# Mutating a nanobody against PTS cellobiose porter component IIA

The nanobody in this tutorial covers a largely helical surface of its target, the PTS family cellobiose porter component IIA from the Terrabacteria group. Negatively charged glutamates lie there among small polar residues and hydrophobic side chains.

Target sequence: MDGLELVAFQIISSVGTARSCYIEAIQEAKNGNFDTAHSLIKEGEENYVTGHHAHAELIQKEANEENIPFSLILMHAEDQLMSAEAFKIIAEEFIEIHQQLQQ

Starting nanobody: QLQLVESGGGLVQAGGSMRLSCAASGTLAIFSMGWHRQAPGKQRELVARIRDTSTLYDDSVKGRFTISRDNTKNTVYLQMNSLKVEDTAVYYCAAFVPDPEGGISGEYYWGQGTQVTVSS

In silico complex, binder last:
Amino acid sequence: MDGLELVAFQIISSVGTARSCYIEAIQEAKNGNFDTAHSLIKEGEENYVTGHHAHAELIQKEANEENIPFSLILMHAEDQLMSAEAFKIIAEEFIEIHQQLQQ
Amino acid sequence: QLQLVESGGGLVQAGGSMRLSCAASGTLAIFSMGWHRQAPGKQRELVARIRDTSTLYDDSVKGRFTISRDNTKNTVYLQMNSLKVEDTAVYYCAAFVPDPEGGISGEYYWGQGTQVTVSS
Repeated sequence: MDGLELVAFQIISSVGTARSCYIEAIQEAKNGNFDTAHSLIKEGEENYVTGHHAHAELIQKEANEENIPFSLILMHAEDQLMSAEAFKIIAEEFIEIHQQLQQ
Repeated sequence: QLQLVESGGGLVQAGGSMRLSCAASGTLAIFSMGWHRQAPGKQRELVARIRDTSTLYDDSVKGRFTISRDNTKNTVYLQMNSLKVEDTAVYYCAAFVPDPEGGISGEYYWGQGTQVTVSS
């Protein structure tokens, strides 16, 4: 496994964890546990930053004309990054909605 | 499928201690495990949650309850110390499972619950 595959696995692991935290936050918000939901968003953000930083390093290497070959695992890392960003927004909106429904 | 089996509940005097266990069996990958509780006429509320070494506690139990996980098994423990009458509830083990087929939602799996009664 070369260094590019290791970076891809790091991204997948970190942002996959973030996405799962965001999805879990939605479930806690549905149960009215809003402080728990916010704590899960924070845990997700901490994991997302790790994956985003690793991805940004790959972008910088390509911008510096290093060859970054195509691979399915790298494409998967990209889709997990985008999915995690989307689920953060979705989770934050659902927390807000459920708080309004509790009024 | 995933099955959760709680054990360790019962009657205890205020100020006492009790330990709950929850063993998970099945083929689904568990992201986090924890305990929720439900007192009569109340909504089910989070008590404690663990993912790897990251823990969350409800404010009402911080400093008194400790959640831990056996890394070699899908078993989670809740050590409850300095128990109060208001801790009386049915305690449910919960496991959060992300959709294993790459879907957009996960779900909690629940045990049958174990009664904890704290007498004054």

All structures and binding changes described here come from computer prediction, and none is a laboratory measurement. Numbering runs sequentially along each chain and follows no antibody scheme. Every mutation is in the binder, and each mutant is compared with its parent, the best design up to that point.

1. Q: What is the verdict on A29P with E101L? A: Neutral, by prediction, so the parent stays. Position 29 in CDR1 and position 101 in CDR3 make no lasting contact with the target before or after mutation. That may be why adding a rigid proline and removing a charge make little difference here.

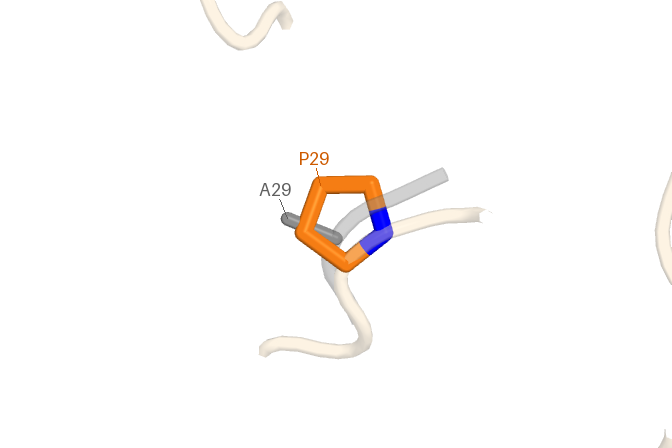
A29P, with no target residue near enough to draw; close-ups show the old side chain in gray, the new one in orange and target residues in blue. Throughout, dashed lines are the polar contacts of just the one model drawn; the text goes by what most predictions agree on, which may be fewer bonds.

2. Q: Can R49Y with G106R be regarded as beneficial for engaging the target? A: No, the pair is predicted to be highly detrimental. In the parent, R49 of CDR2 lies against target E24 and L40 and forms salt bridges with E24 and E43, while G106 of CDR3 grazes target I23 and Q27. The mutant cannot be placed reliably. Losing a positive charge between glutamates is a plausible cause, though a bulky arginine at 106 may contribute.

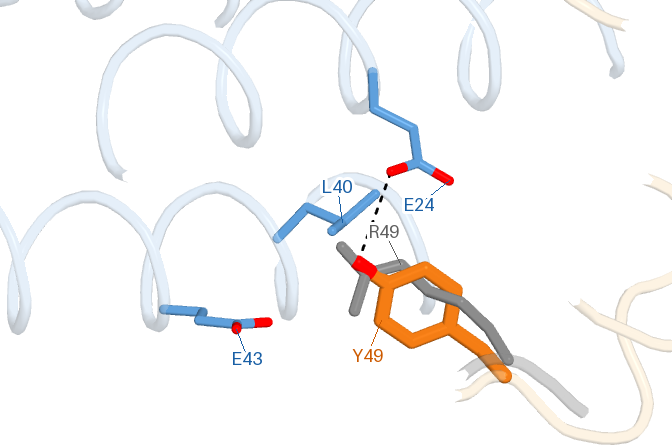
R49Y beside target E24, L40 and E43.

3. Q: Would P98A with E101L hurt the binder's grip? A: No, it is predicted to improve it, and this mutant becomes the parent. In CDR3, A98 brushes target S20 as the proline did, but L101 now rests against target I12 and S13. Binder P100 gains contact with target G16, while binder I104 leaves target F87. Since E101L brings no gain in mutant 1, removing P98 may let the loop deliver the hydrophobic leucine to the helix.

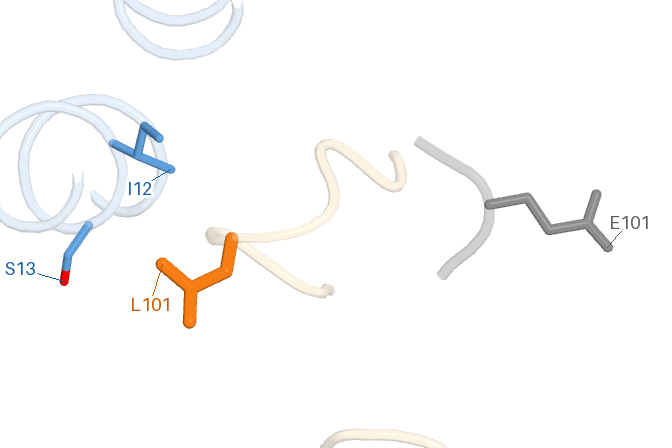
E101L near target I12 and S13, with the earlier binder superimposed on the mutant's pose.

4. Q: Does S54K with G103F gain or lose affinity relative to the parent? A: It gains predicted affinity, and both mutations are carried forward. Where S54 of CDR2 hardly reaches target E43, the long, positive lysine lies along it and forms a salt bridge with E46. In CDR3, position 103 trades a backbone hydrogen bond to target R19 for light contact with H76. Binder P100 leaves target G16 and makes a backbone hydrogen bond to Q80. The new charge pair is an attractive explanation, but neither mutation is tested alone.

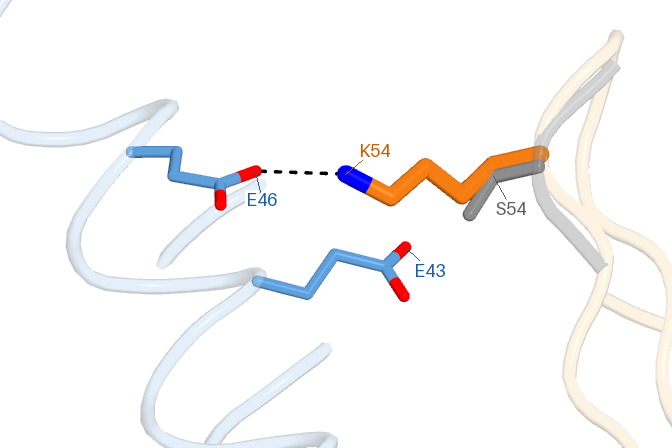
S54K beside target E43 and E46.

5. Q: Does F96L with G102N help or hurt? A: It hurts predicted binding badly, and the parent is kept. In the parent's CDR3, F96 presses against target I23 and E24, and G102 skims R19 and Q80. No dependable pose emerges for the mutant. Leucine is hydrophobic but may not cover the helix as a broad ring does, and replacing glycine may also restrict the loop.

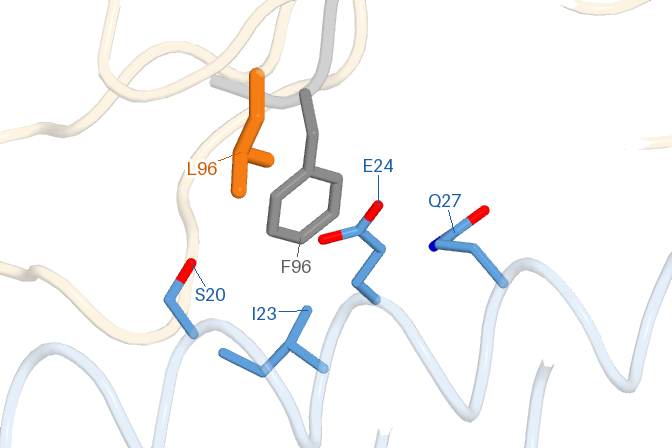
F96L with target S20, I23, E24 and Q27.

6. Q: What is the verdict on F31V with P100M? A: Strongly detrimental in the prediction. F31 of CDR1 covers target T17, S20 and C21, whereas the shorter valine only just reaches S20. In CDR3, M100 loses the proline's backbone hydrogen bond to target Q80 and finds no stable partner. New contacts from binder F96 and G106 to target Q27, and from binder I104 to target I23, apparently fail to compensate.

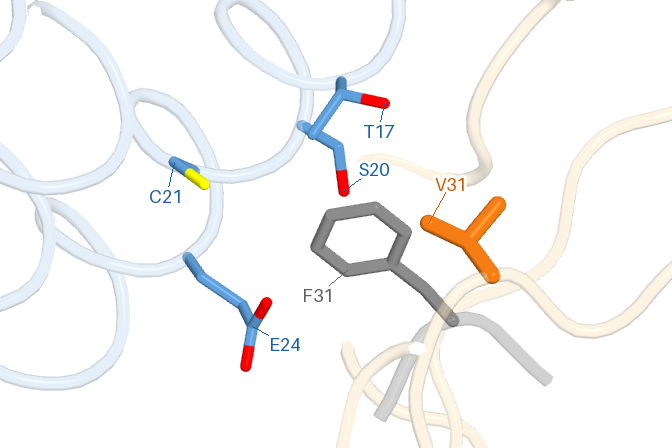
F31V with target T17, S20, C21 and E24.

7. Q: Can R49H with L101Q be considered beneficial? A: No, modelled binding is far weaker, with no trustworthy pose. Histidine is shorter than arginine and mostly uncharged, so it is unlikely to preserve the salt bridges to target E24 and E43. Glutamine also makes position 101 polar, where the parent's leucine has a backbone hydrogen bond to target H76.

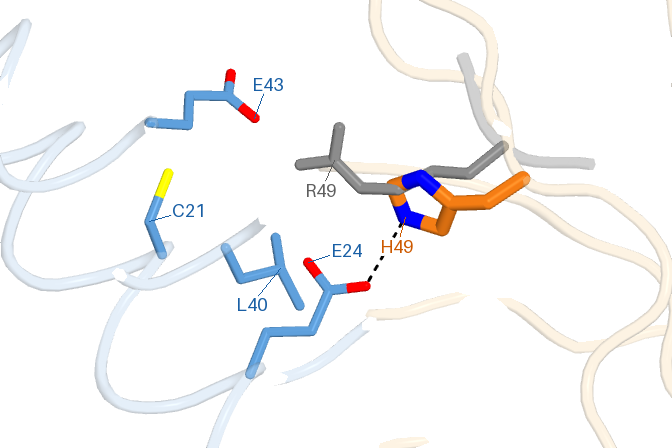
R49H among target C21, E24, L40 and E43.

8. Q: Would F96V with G106S hurt the binder's grip? A: Yes, it is expected to weaken binding greatly. Valine offers much less surface than phenylalanine to target I23 and E24, and serine adds a polar group where glycine passes close to I23 and Q27. The mutant's position is uncertain, so these reasons are inferred from the parent.

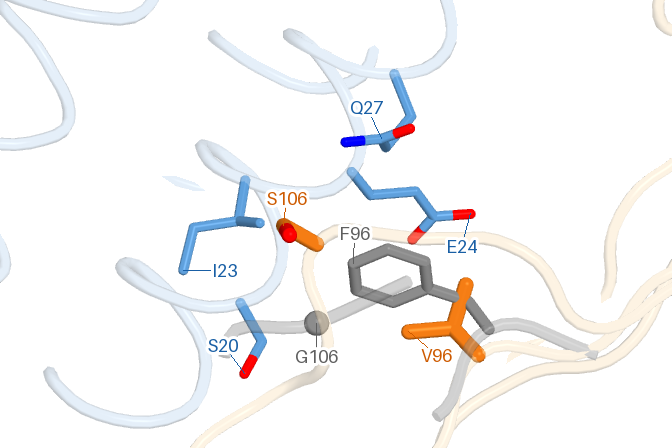
F96V and G106S superimposed on the parent's pose, with target S20, I23, E24 and Q27.

9. Q: Does F96L with Y108W gain or lose affinity? A: It loses a great deal of predicted affinity and has no convincing pose. Y108 of CDR3 lies against target E24, Q27 and E28 and hydrogen bonds to the glutamates. Tryptophan is larger and lacks tyrosine's hydroxyl, so it may fit poorly. However, F96L also features in mutant 5 and could account for the loss itself.

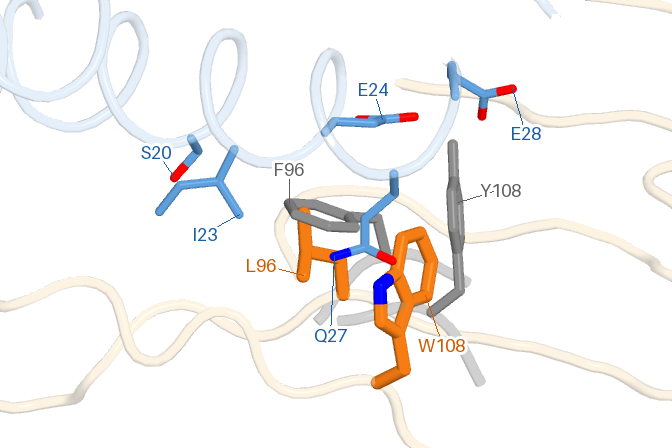
Y108W and F96L with target S20, I23, E24, Q27 and E28.

10. Q: Does R49Y with R51T help or hurt? A: It hurts severely in the prediction. R51 of CDR2 forms a salt bridge with target E43, a partner it shares with binder R49. The mutant has no clear placement, plausibly because neutral side chains cannot balance the negative charge of this patch.

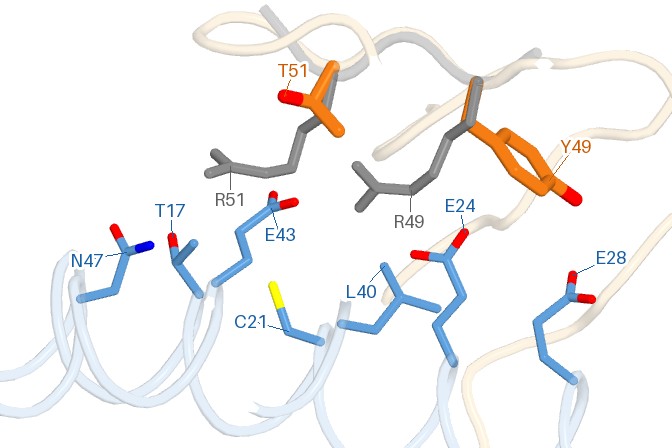
R49Y and R51T superimposed on the parent's pose, with target residues including E24, L40 and E43.

11. Q: What is the verdict on A29P with G102Q? A: Beneficial, by prediction, and this mutant is the new parent. Neither new residue holds a steady contact, and the glycine's light touch on target R19 and Q80 disappears. Binder P100 and L101 give up backbone hydrogen bonds to target Q80 and H76, with P100 settling on target G16 and T17 and L101 on target F9. Direct contacts of the mutated residues do not explain the gain, but a shift in CDR3 might.

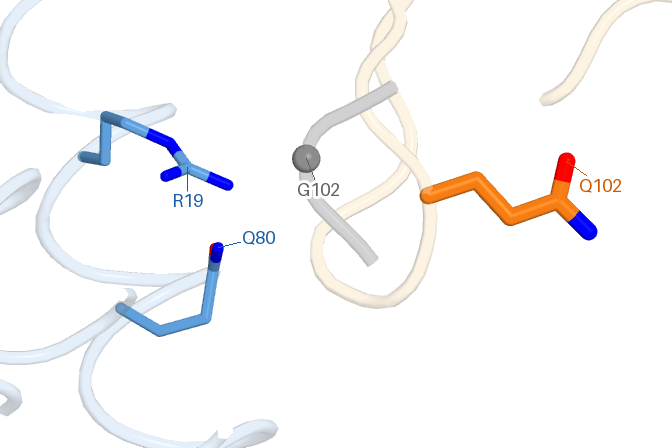
G102Q with target R19 and Q80.

12. Q: Can R49S with R51K be regarded as beneficial? A: No, it is computed to be very detrimental, and the bound arrangement is unresolved. Lysine keeps the positive charge at 51, but serine has neither the charge to pair with target E24 and E43 nor the length to cover L40. A lysine nearby seems unable to stand in for the arginines.

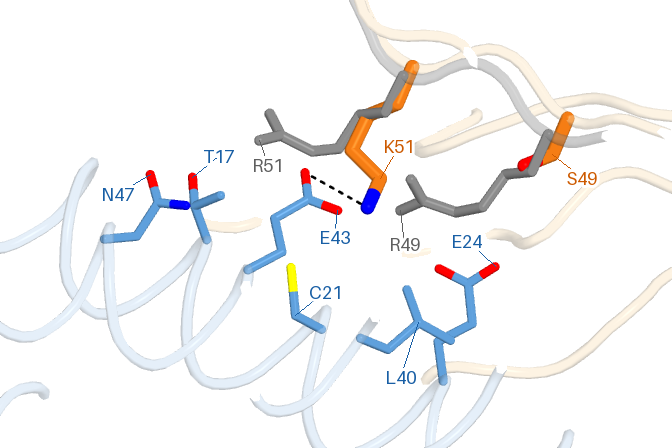
R51K and R49S with target residues including E24, L40, E43 and N47.

13. Q: Would S32N with F103L hurt the binder's grip? A: Yes, predicted binding is much weaker. In CDR1, N32 keeps the serine's hydrogen bond to target E24. F103 rests on target R19 in this parent, whereas leucine only grazes R19 and Q80. Binder D59 also comes near target D35, a like charge. Losing a ring against arginine and adding repulsion may both matter, and the larger residue at 32 cannot be excluded.

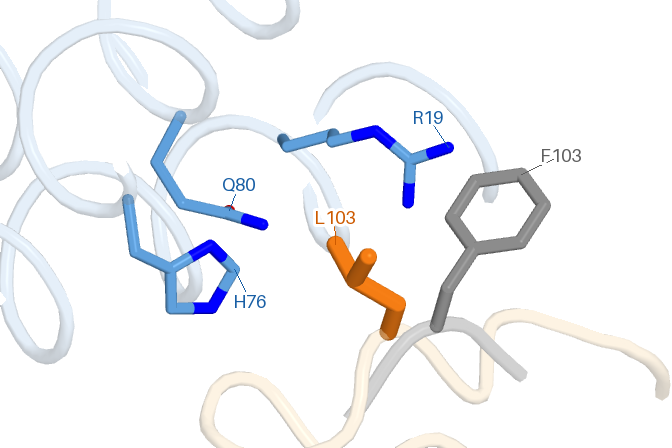
F103L with target R19, H76 and Q80.

14. Q: Does R49H with P100Q gain or lose affinity? A: It loses heavily in the prediction, which yields no reliable complex. Histidine again replaces the arginine that bridges target E24 and E43. Glutamine removes the compact proline ring lying on target G16 and T17, which may add to the damage.

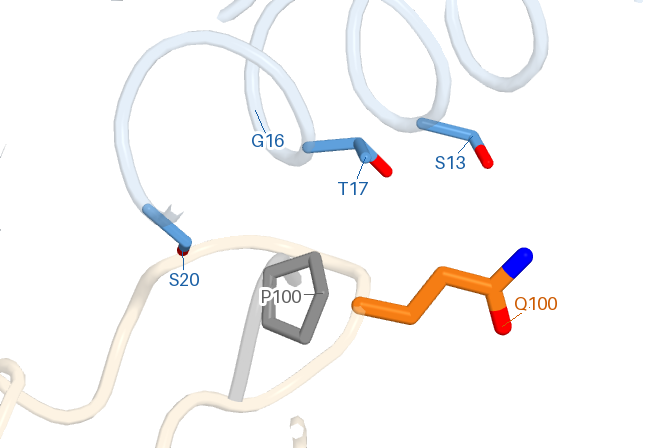
P100Q with target S13, G16, T17 and S20.

15. Q: Does R49G with F103W help or hurt? A: It hurts modelled binding greatly. Glycine removes the whole side chain that meets target E24, L40 and E43. Tryptophan keeps an aromatic ring at the position facing target R19, but without a credible pose its own effect cannot be judged.

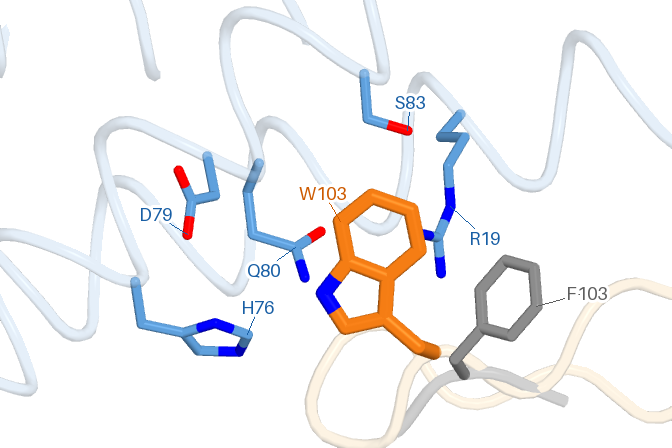
F103W with target R19, H76, D79, Q80 and S83.

16. Q: What is the verdict on F96S with G106I? A: Highly detrimental, as computed. S96 leaves target I23 and scarcely meets E24, while I106 now lies against S20, I23 and E24. Binder F31 gains packing against target E24, and binder P100 a backbone hydrogen bond to target H76. Meanwhile, binder R49, P100 and L101 lose packing against target E24, T17 and S13, respectively, and binder D59 approaches target D35. Covering the same patch from another position apparently does not replace the ring.

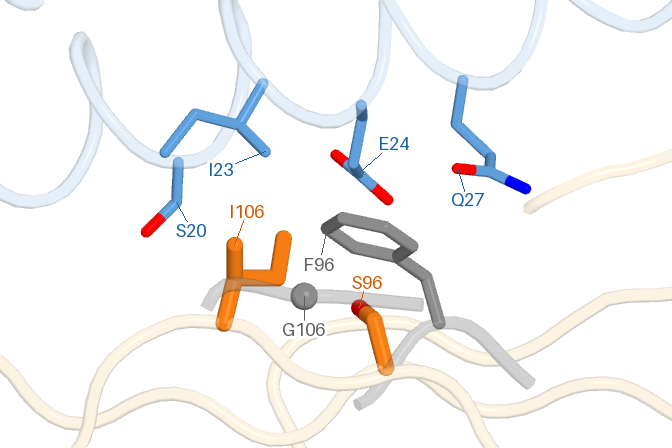
F96S and G106I with target S20, I23, E24 and Q27.

17. Q: Can L56S with F96K be considered beneficial? A: No, predicted binding falls sharply, and the pose is uncertain. In the parent, L56 of CDR2 covers target S39 and L40, and F96 covers I23 and E24. Both mutations swap hydrophobic side chains for polar ones. Any attraction between lysine and target E24 seems too little to repay that loss.

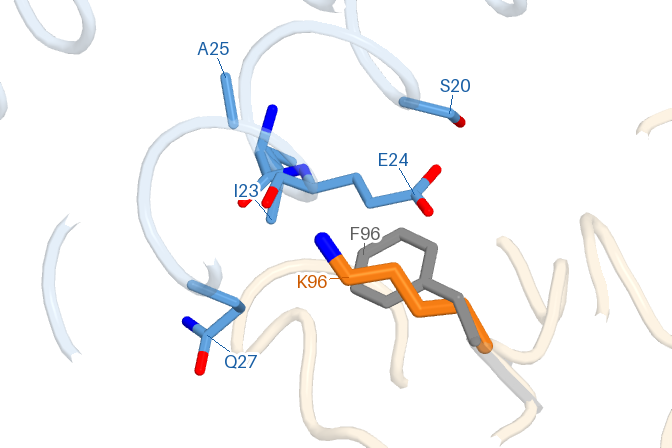
F96K superimposed on the parent's pose, with target S20, I23, E24, A25 and Q27.

18. Q: Would F31Y with S32I hurt the binder's grip? A: Yes, it is expected to weaken it severely, leaving no well-defined pose. Isoleucine's side chain cannot make the serine's hydrogen bond to target E24. Tyrosine adds a hydroxyl to the ring that sits on target T17, S20 and C21, where there may be little spare room.

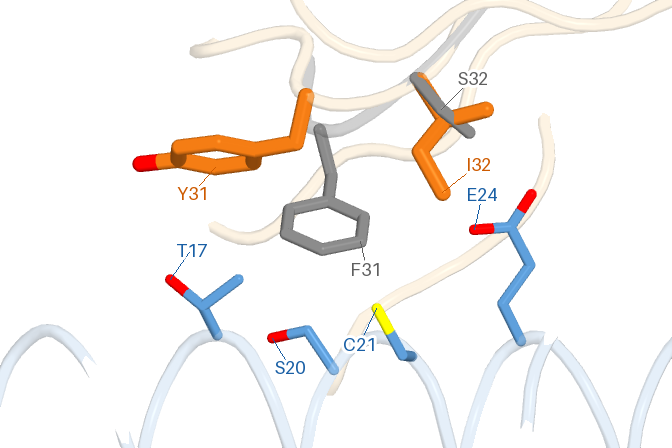
F31Y and S32I superimposed on the parent's pose, with target T17, S20, C21 and E24.

19. Q: Does F31Y with Y108H gain or lose affinity? A: It loses much predicted affinity and cannot be positioned with confidence. The smaller histidine may not reproduce the hydrogen bonds from Y108 to target E24 and E28. F31Y is shared with mutant 18, which casts suspicion on its hydroxyl without isolating it.

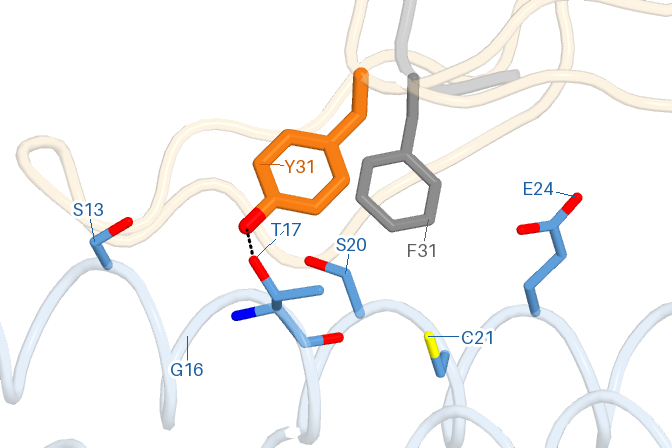
F31Y with target S13, G16, T17, S20, C21 and E24.

The best design overall is mutant 11, which carries A29P, S54K, P98A, E101L, G102Q and G103F. It is predicted to bind far better than the starting nanobody, although confidence in its modelled interface is moderate.

Final nanobody: QLQLVESGGGLVQAGGSMRLSCAASGTLPIFSMGWHRQAPGKQRELVARIRDTKTLYDDSVKGRFTISRDNTKNTVYLQMNSLKVEDTAVYYCAAFVADPLQFISGEYYWGQGTQVTVSS

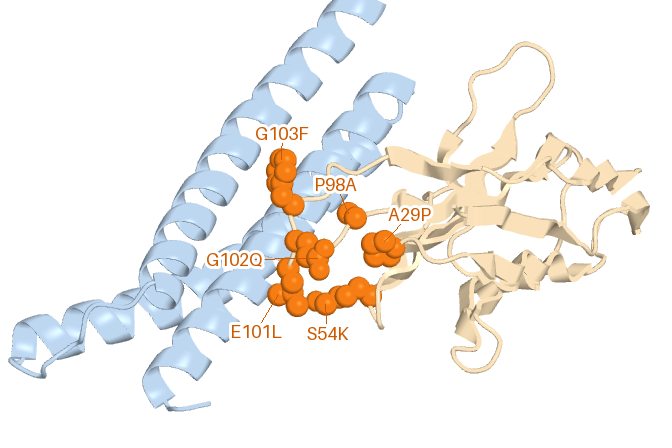
The whole final complex, with the target in pale blue, the binder in pale orange and side chains that differ from the start as orange spheres.

Because the mutations come in pairs, the preference at any single position is an inference. The predictions favor positive side chains in CDR2 facing the target's glutamates: R49 for E24 and E43, R51 for E43, and K54 for E46. They also favor particular aromatic residues, with F31 over target T17, S20 and C21, F96 over target I23 and E24, and Y108 hydrogen bonding to target E24 and E28. A small hydrogen-bonding S32 and a hydrophobic L56 accompany this core. Binder framework residues H36 and L46 meet target E28 and T36 but are untested.

The predicted gains come at the edge of that core, in designs that add K54 and bring nonpolar CDR3 residues to the target: P100 against G16 and T17, L101 against F9 and S13, and F103 against R19. The predictions argue against removing the charge at binder position 49, shrinking the rings at 31 and 96, or assuming that one aromatic residue can replace another at 31 or 108.